User: The target is the limonene-1,2-epoxide hydrolase domain-containing protein from Mycobacteroides.

Target sequence: MVTAGSPTTLDAGAIVTRFLEAVQNDDIDFARDVLDENIVYQNVGLPTIRGKQAVLRLFGALENTSFGFEVDIHRTTTNGYTVMNERHDALIFGPLRTQFWVCGVFEVSERGTITLWRDYFDFAAVSRAFLRGLVGIVVPSLRARF

Starting minibinder: SKKGHFLKVFIENLEELLDEIEDPDDLEELLQAIRDTLFAIMYIPDEEVLKKAIKRVLEVIEKIANSL

Predicted starting complex, target first:
């Protein structure tokens, strides 16, 4: 009996989780290897970024010690090559930490590359997170953390 | 003071901030400045662009606070 899964043992959920951890840890070589040449990167409400090189230019800024990315994944669900997760992201610029709630949808190719990264977030909540981040620069006890 | 109250509400809850901003042009200006900054944080990781965007948000906040 053929199971509901693919004949491959590819774990799309693990690939997405390792990818996000690689971005957090500035493991650019791993992140580069996992991105599909034709990746579609979306933040809902903002312009779509297409192509591996365009996405890698965003990640290149993480080599600058002023910029950082942290992730706290709460849950992941995988259906074949489609992965969804619920997480908090923190976008870091020097002492500024903008921490917000995100749901992501990812598609993974049969080769194990990410072809879609789409983030859904509440723009009002991200705006509040940004303003909290500004206050947190001068009032450290209000700085968000996981 | 009115300035202190505005800043506290702003920090704690953006939805409540709408009740404190009486001028709709001020609210629109603040939201646009925030939107521009979030766009820069997410898509334009350039320190000078981001510093300028943050400075503009702070200037708008100060303007609104001074008008209370």
């Amino acid at each position: 009996m053929v199971t509901a899964g693919s004949p491959t043992t590819l774990d799309a959920g693990a690939i997405v989780t390792r990818f996000l951890e690689a971005v957090q840890n500035d493991d650019i070589d791993f992140a580069r290897d996992v991105l599909d040449e034709n990746i579609v990167y979306q933040n809902v409400g903002l312009p779509t970024i297409r192509g591996k090189q365009a996405v890698l230019r965003l990640f290149g800024a993480l080599e600058n010690t002023s910029f950082g990315f942290e992730v706290d994944i709460h849950r992941t669900t995988t259906n074949g090559y489609t992965v969804m997760n619920e997480r908090h992201d923190a976008l870091i610029f020097g002492p500024l930490r903008t921490q917000f709630w995100v749901c992501g949808v990812f598609e993974v190719s049969e080769r194990g590359t990410i072809t879609l990264w789409r983030d859904y977030f509440d723009f009002a909540a991200v705006s509040r997170a940004f303003l909290r981040g500004l206050v947190g620069i001068v009032v450290p006890s209000l700085r968000a953390r996981f | 003071s009115k300035k202190g109250h505005f800043l506290k509400v702003f920090i704690e809850n953006l939805e409540e901030l709408l009740d404190e901003i009486e001028d709709p042009d001020d609210l629109e200006e603040l939201l646009q400045a925030i939107r521009d900054t979030l766009f820069a944080i997410m898509y334009i990781p350039d320190e000078e662009v981001l510093k300028k965007a943050i400075k503009r948000v702070l200037e708008v906040i100060e303007k609104i606070a001074n008008s209370l």

All structures and effects on binding here are computed predictions, not laboratory measurements.

The binder's loop residue D46 grazes target F67. True or false: D46P strengthens binding.

Expert: False; predicted binding gets weaker, and the variant has no reliable placement on the target. Proline may restrict the loop's backbone unfavorably. The starting design remains the parent sequence, the best so far, on which each new variant is built.

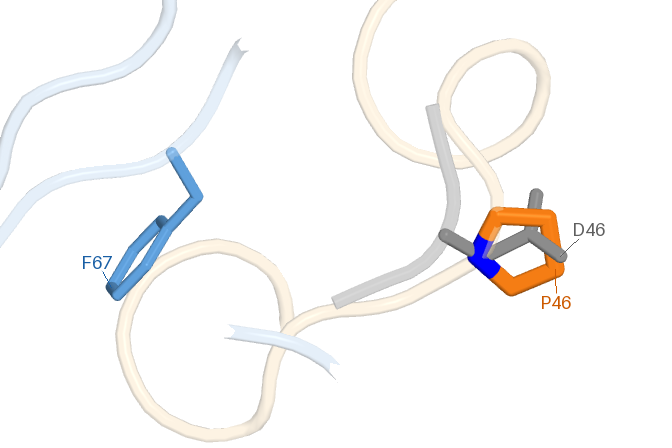
D46P beside target F67, with the old side chain gray, the new one orange and target residues blue. Dashes in these pictures mark polar contacts in a single prediction; the discussion ignores those that don't recur across predictions.

User: L38, in the binder's third helix, rests against target F123, V126 and F130. Would L38K be worth keeping?

Expert: No, predicted binding declines sharply, and no dependable bound arrangement emerges. Burying lysine's charge in this hydrophobic patch is probably costly.

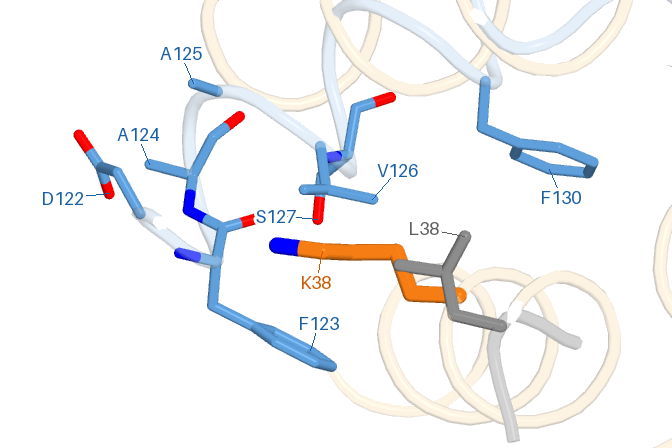
L38K laid onto the parent sequence's pose, near target F123, V126 and F130.

User: E15, in the binder's second helix, brushes target R128. Is binding lower or higher after E15D?

Expert: Neither; it is predicted to be essentially the same. D15 forms a salt bridge with R128, while binder L7 meets target V135 and V139, and binder K8 meets target L142. These additions bring no evident benefit, so the parent sequence stands.

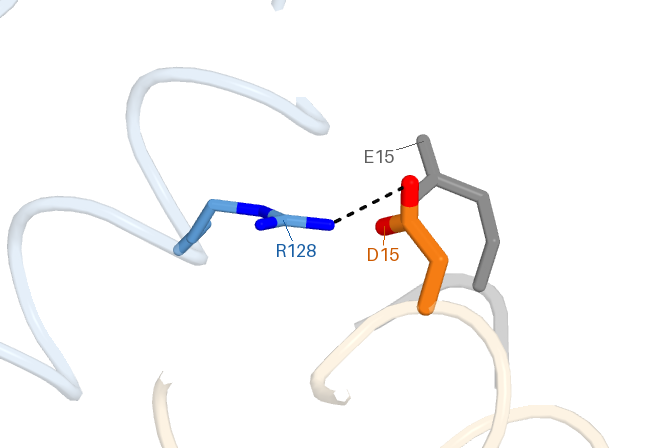
E15D beside target R128.

User: Binder Y43, in the third helix, lies against target L46, P47 and I49, and hydrogen-bonds to target N43 and the P47 backbone. Could Y43S give a tighter hold?

Expert: No, the modelled hold is far looser, with no trustworthy pose. Serine keeps a hydroxyl but is probably too short to reach those partners or replace the ring's packing.

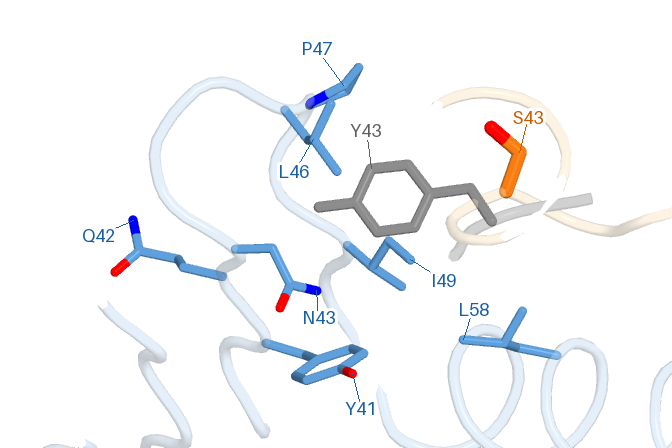
Y43S among target N43, L46, P47 and I49.

User: F39, in the same helix, contacts target P47. Is F39S likely to hurt the interaction?

Expert: Yes, it is predicted to hurt, and the binder's position becomes uncertain. Aromatic rings stack well on proline, and small, polar serine probably cannot replace that surface.

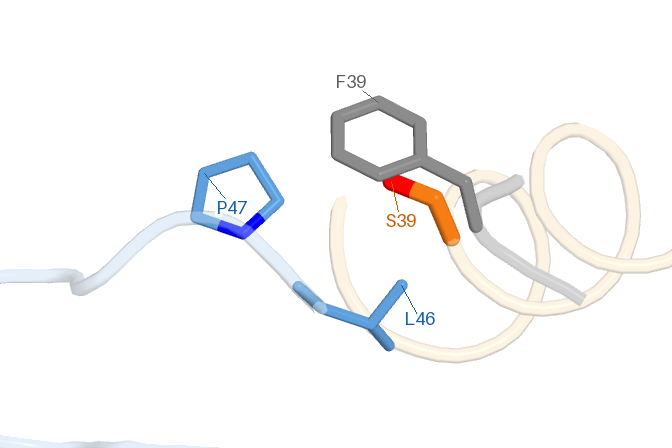
F39S near target L46 and P47.

User: The binder's loop residue P45 touches target L58, A61 and F67. True or false: P45K would boost affinity.

Expert: True, predicted affinity goes up, and P45K joins the parent sequence. K45 keeps the same partners. Binder F10 and L14 gain contact with target V135 as binder I11 loses it, and L14 also reaches target R132. Lysine may relax the loop while its long hydrocarbon stem preserves the packing.

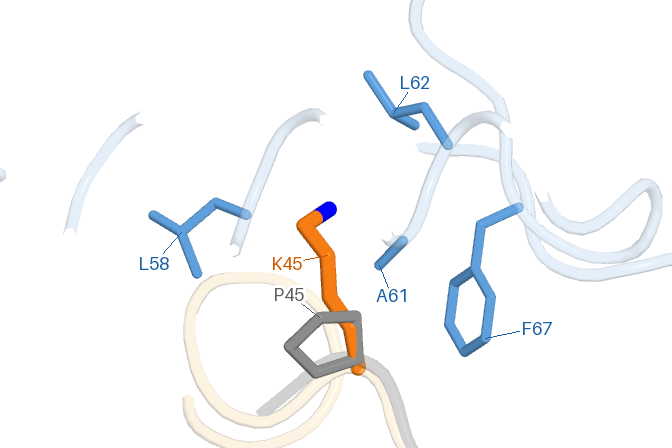
P45K with target L58, A61, L62 and F67.

User: Binder L38 now sits against target F123 and V126. True or false: L38A strengthens binding.

Expert: False; computed binding gets much weaker, with no convincing placement. Since alanine and lysine both fare badly, this site seems to need a side chain that is both bulky and nonpolar.

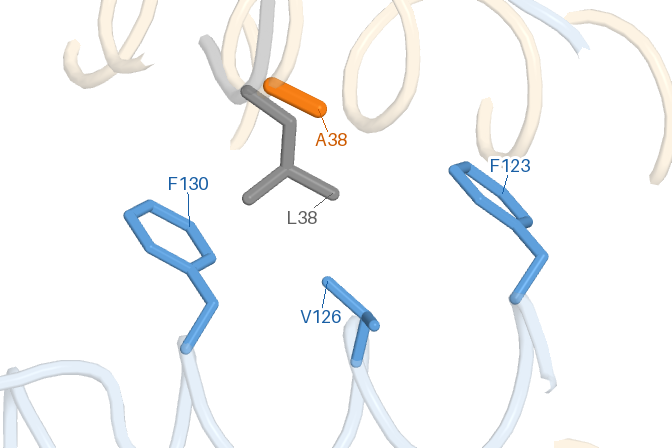
L38A with target F123, V126 and F130.

User: L50, in the binder's fourth helix, contacts target F67 and F93. If L50V were adopted, would it be worth keeping?

Expert: Yes, predicted binding improves, so it is carried forward with P45K. V50 touches both rings, though binder I41 and I54 lose target F130, and binder M42 loses target F121. The smaller side chain may let the helix settle more comfortably, but the contacts alone do not explain the gain.

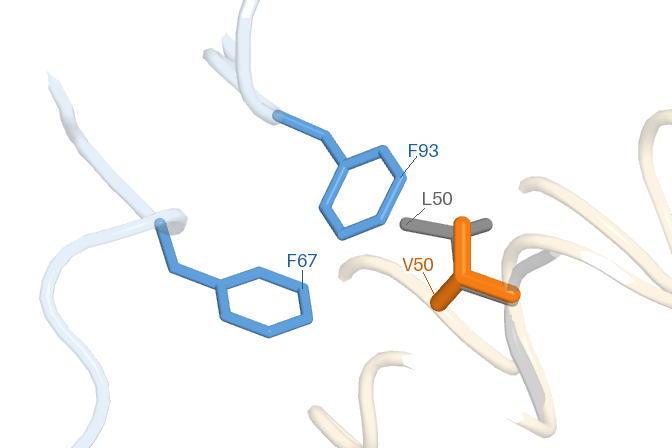
L50V beside target F67 and F93.

User: F10, in the binder's first helix, now only skims target V135. Is binding lower or higher after F10V?

Expert: Neither; the prediction is essentially the same. Valine skims V135 too, suggesting that the ring adds little here. F10 stays.

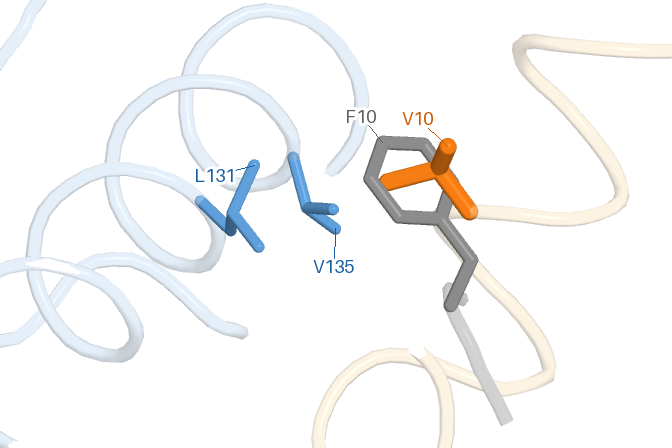
F10V near target L131 and V135.

User: Binder K45 lies against target L58 and F67. Could reverting it with K45P tighten the hold?

Expert: No, a looser hold is expected. Proline touches both residues and regains target A61, so the drawback may be its rigid backbone. Lysine is favored with either leucine or valine at binder position 50.

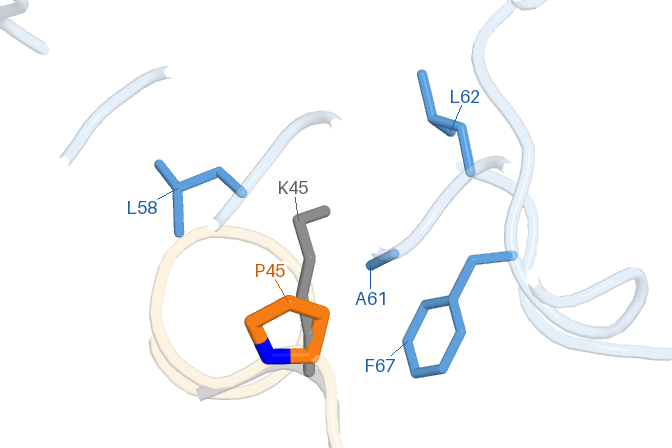
K45P with target L58, A61, L62 and F67.

User: E16, in the binder's second helix, has no consistent target partner. Is E16D likely to hurt?

Expert: No, the modelled interaction stays about the same. D16 also lacks a partner, which may explain why shortening it matters little, although binder L31 loses contact with target F123. The substitution is not kept.

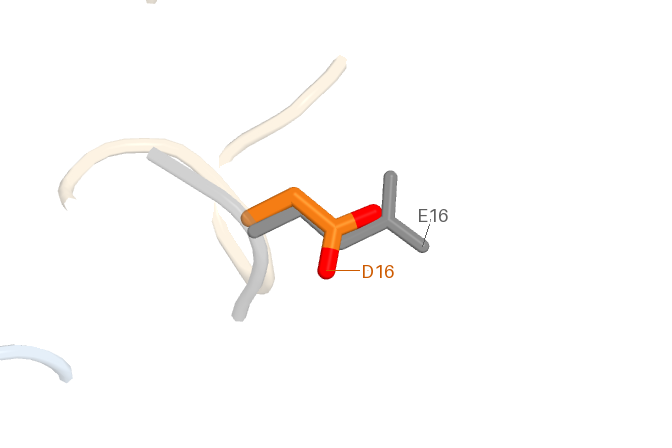
E16D, with no target residue close enough to draw.

User: Binder D46 still lightly touches target F67. True or false: D46S would boost affinity.

Expert: False; predicted affinity stays level, and D46 remains. Serine makes the same faint contact. The charge thus seems dispensable, which points to backbone restriction as the trouble with D46P.

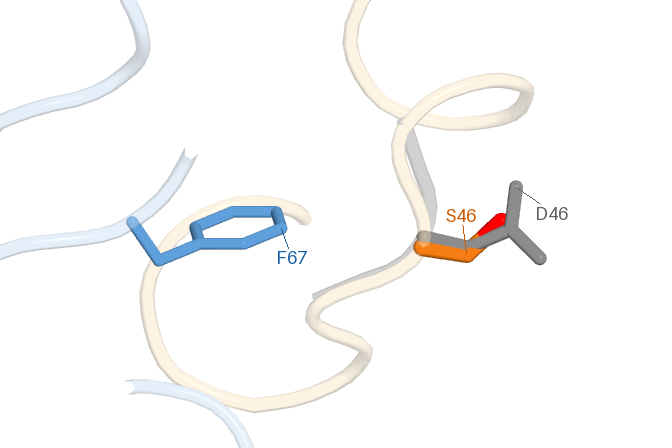
D46S beside target F67.

User: N66, in the binder's fourth helix, makes no lasting target contact. True or false: N66D strengthens binding.

Expert: False; computed binding is essentially unchanged. D66 finds no partner either, so its charge is probably too distant to matter. The parent sequence keeps N66.

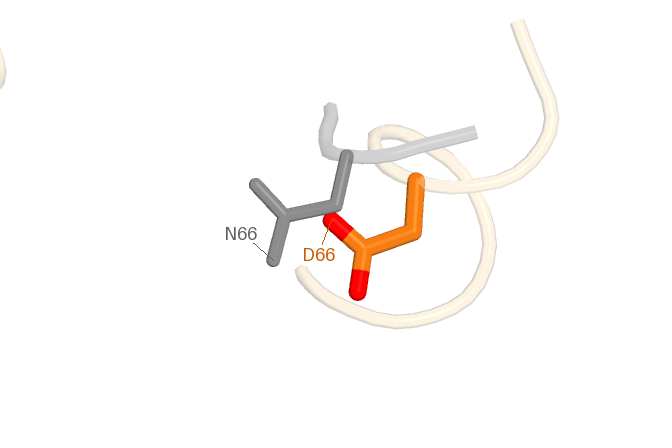
N66D, with no target residue near enough to show.

User: Binder E15 now has a backbone hydrogen bond with target R128. Would E15D be worth keeping in this setting?

Expert: Not especially; predicted binding barely changes, and E15 stays. This time D15 has no stable target contact. The similar outcomes with and without a salt bridge suggest that this link contributes little.

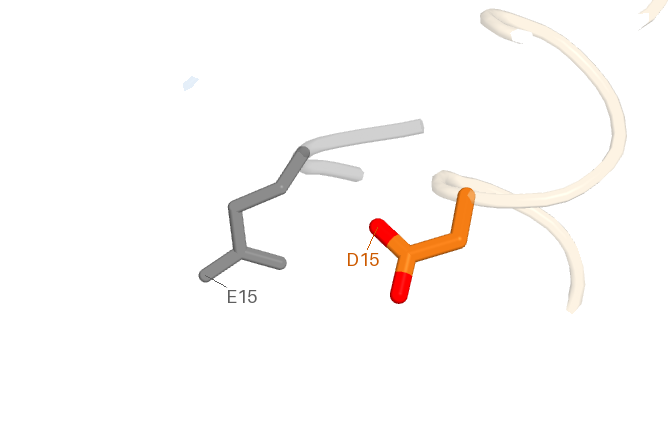
E15D, with the old binder laid onto the new pose and no target residue close enough to draw.

User: R35, in the binder's third helix, leans on target F123. Is binding lower or higher after R35I?

Expert: Lower, by prediction. I35 has no persistent contact, binder L31 loses F123 as well, and binder Y43 loses target I49. Isoleucine, shorter and branched near the backbone, probably cannot reach the ring as arginine does.

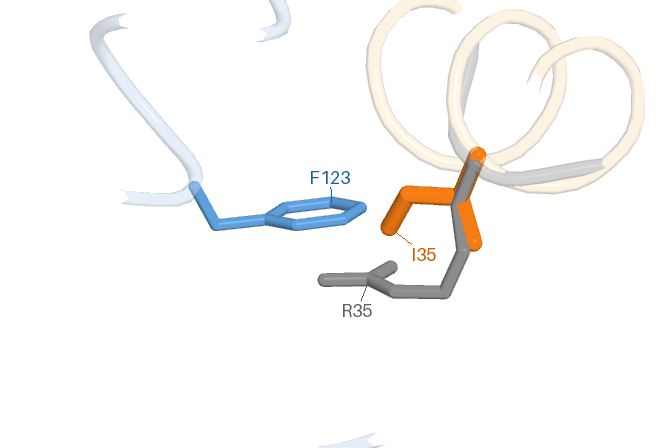
R35I near target F123.

User: Could R35M, replacing that same arginine against target F123, give a tighter hold?

Expert: No, the predicted hold stays similar, so R35 remains. M35 keeps the F123 contact, although binder L31 loses it and binder Y43 loses its packing against target P47. A long, flexible side chain appears to matter more here than charge.

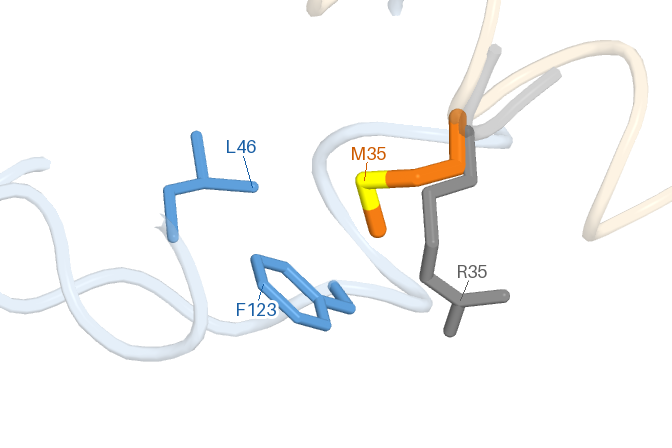
R35M with target L46 and F123.

User: L14, in the binder's second helix, contacts target L131 and V135. Is L14P likely to hurt the interaction?

Expert: No, it is predicted to help greatly, and it enters the parent sequence. P14 keeps both partners and adds target R132 and L142, while binder E15 now nestles against target R128 and R132. Proline often disrupts helices, but here its compact ring may reshape the local backbone and seat this stretch more snugly.

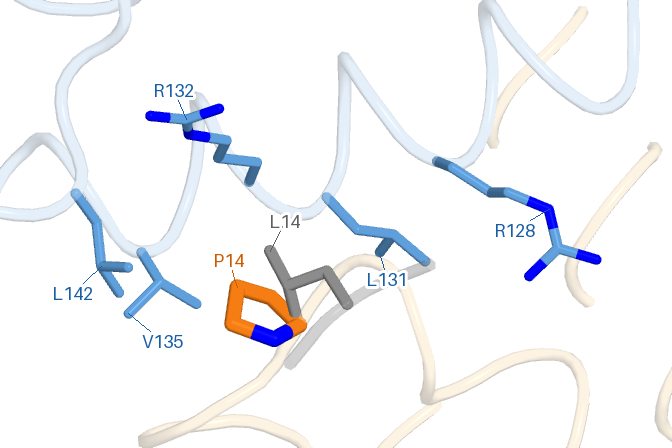
L14P among target R128, L131, R132, V135 and L142.

User: Which design is best overall?

Expert: The one combining P45K, L50V and L14P. It is predicted to bind far better than the start, with a confidently modelled interface.

Its sequence: SKKGHFLKVFIENPEELLDEIEDPDDLEELLQAIRDTLFAIMYIKDEEVVKKAIKRVLEVIEKIANSL

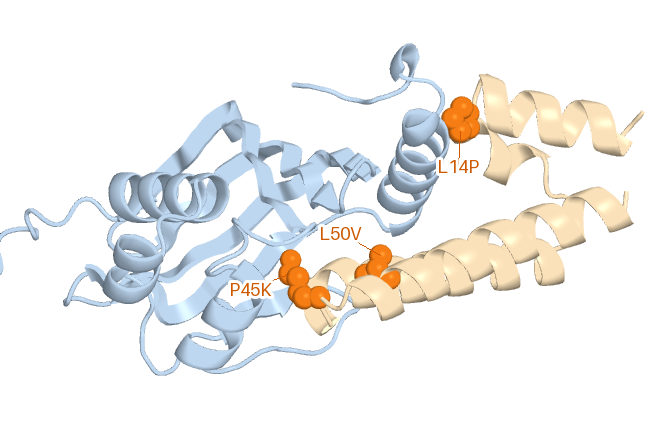
The final complex, with the target pale blue, the binder pale orange and the side chains that differ from the start as orange spheres.

User: What does this target want from a binder?

Expert: The predictions favor a largely hydrophobic face built around the binder's third helix. Position 38 needs nonpolar bulk, such as leucine, against target F123 and V126. Phenylalanine at 39 covers target P47, and tyrosine at 43 combines packing with hydrogen bonds to target N43 and the P47 backbone. At 35, a long side chain such as arginine or methionine reaches target F123.

Around that core, they favor proline at binder position 14 against target L131, R132, V135 and L142, lysine at 45 against target L58 and F67, and valine at 50 against target F67 and F93. The substitutions tried at binder positions 10, 15, 16 and 66 make little difference. The predictions argue against lysine or alanine at 38, serine at 39 or 43, isoleucine at 35, and proline in the binder's loop at 45 or 46.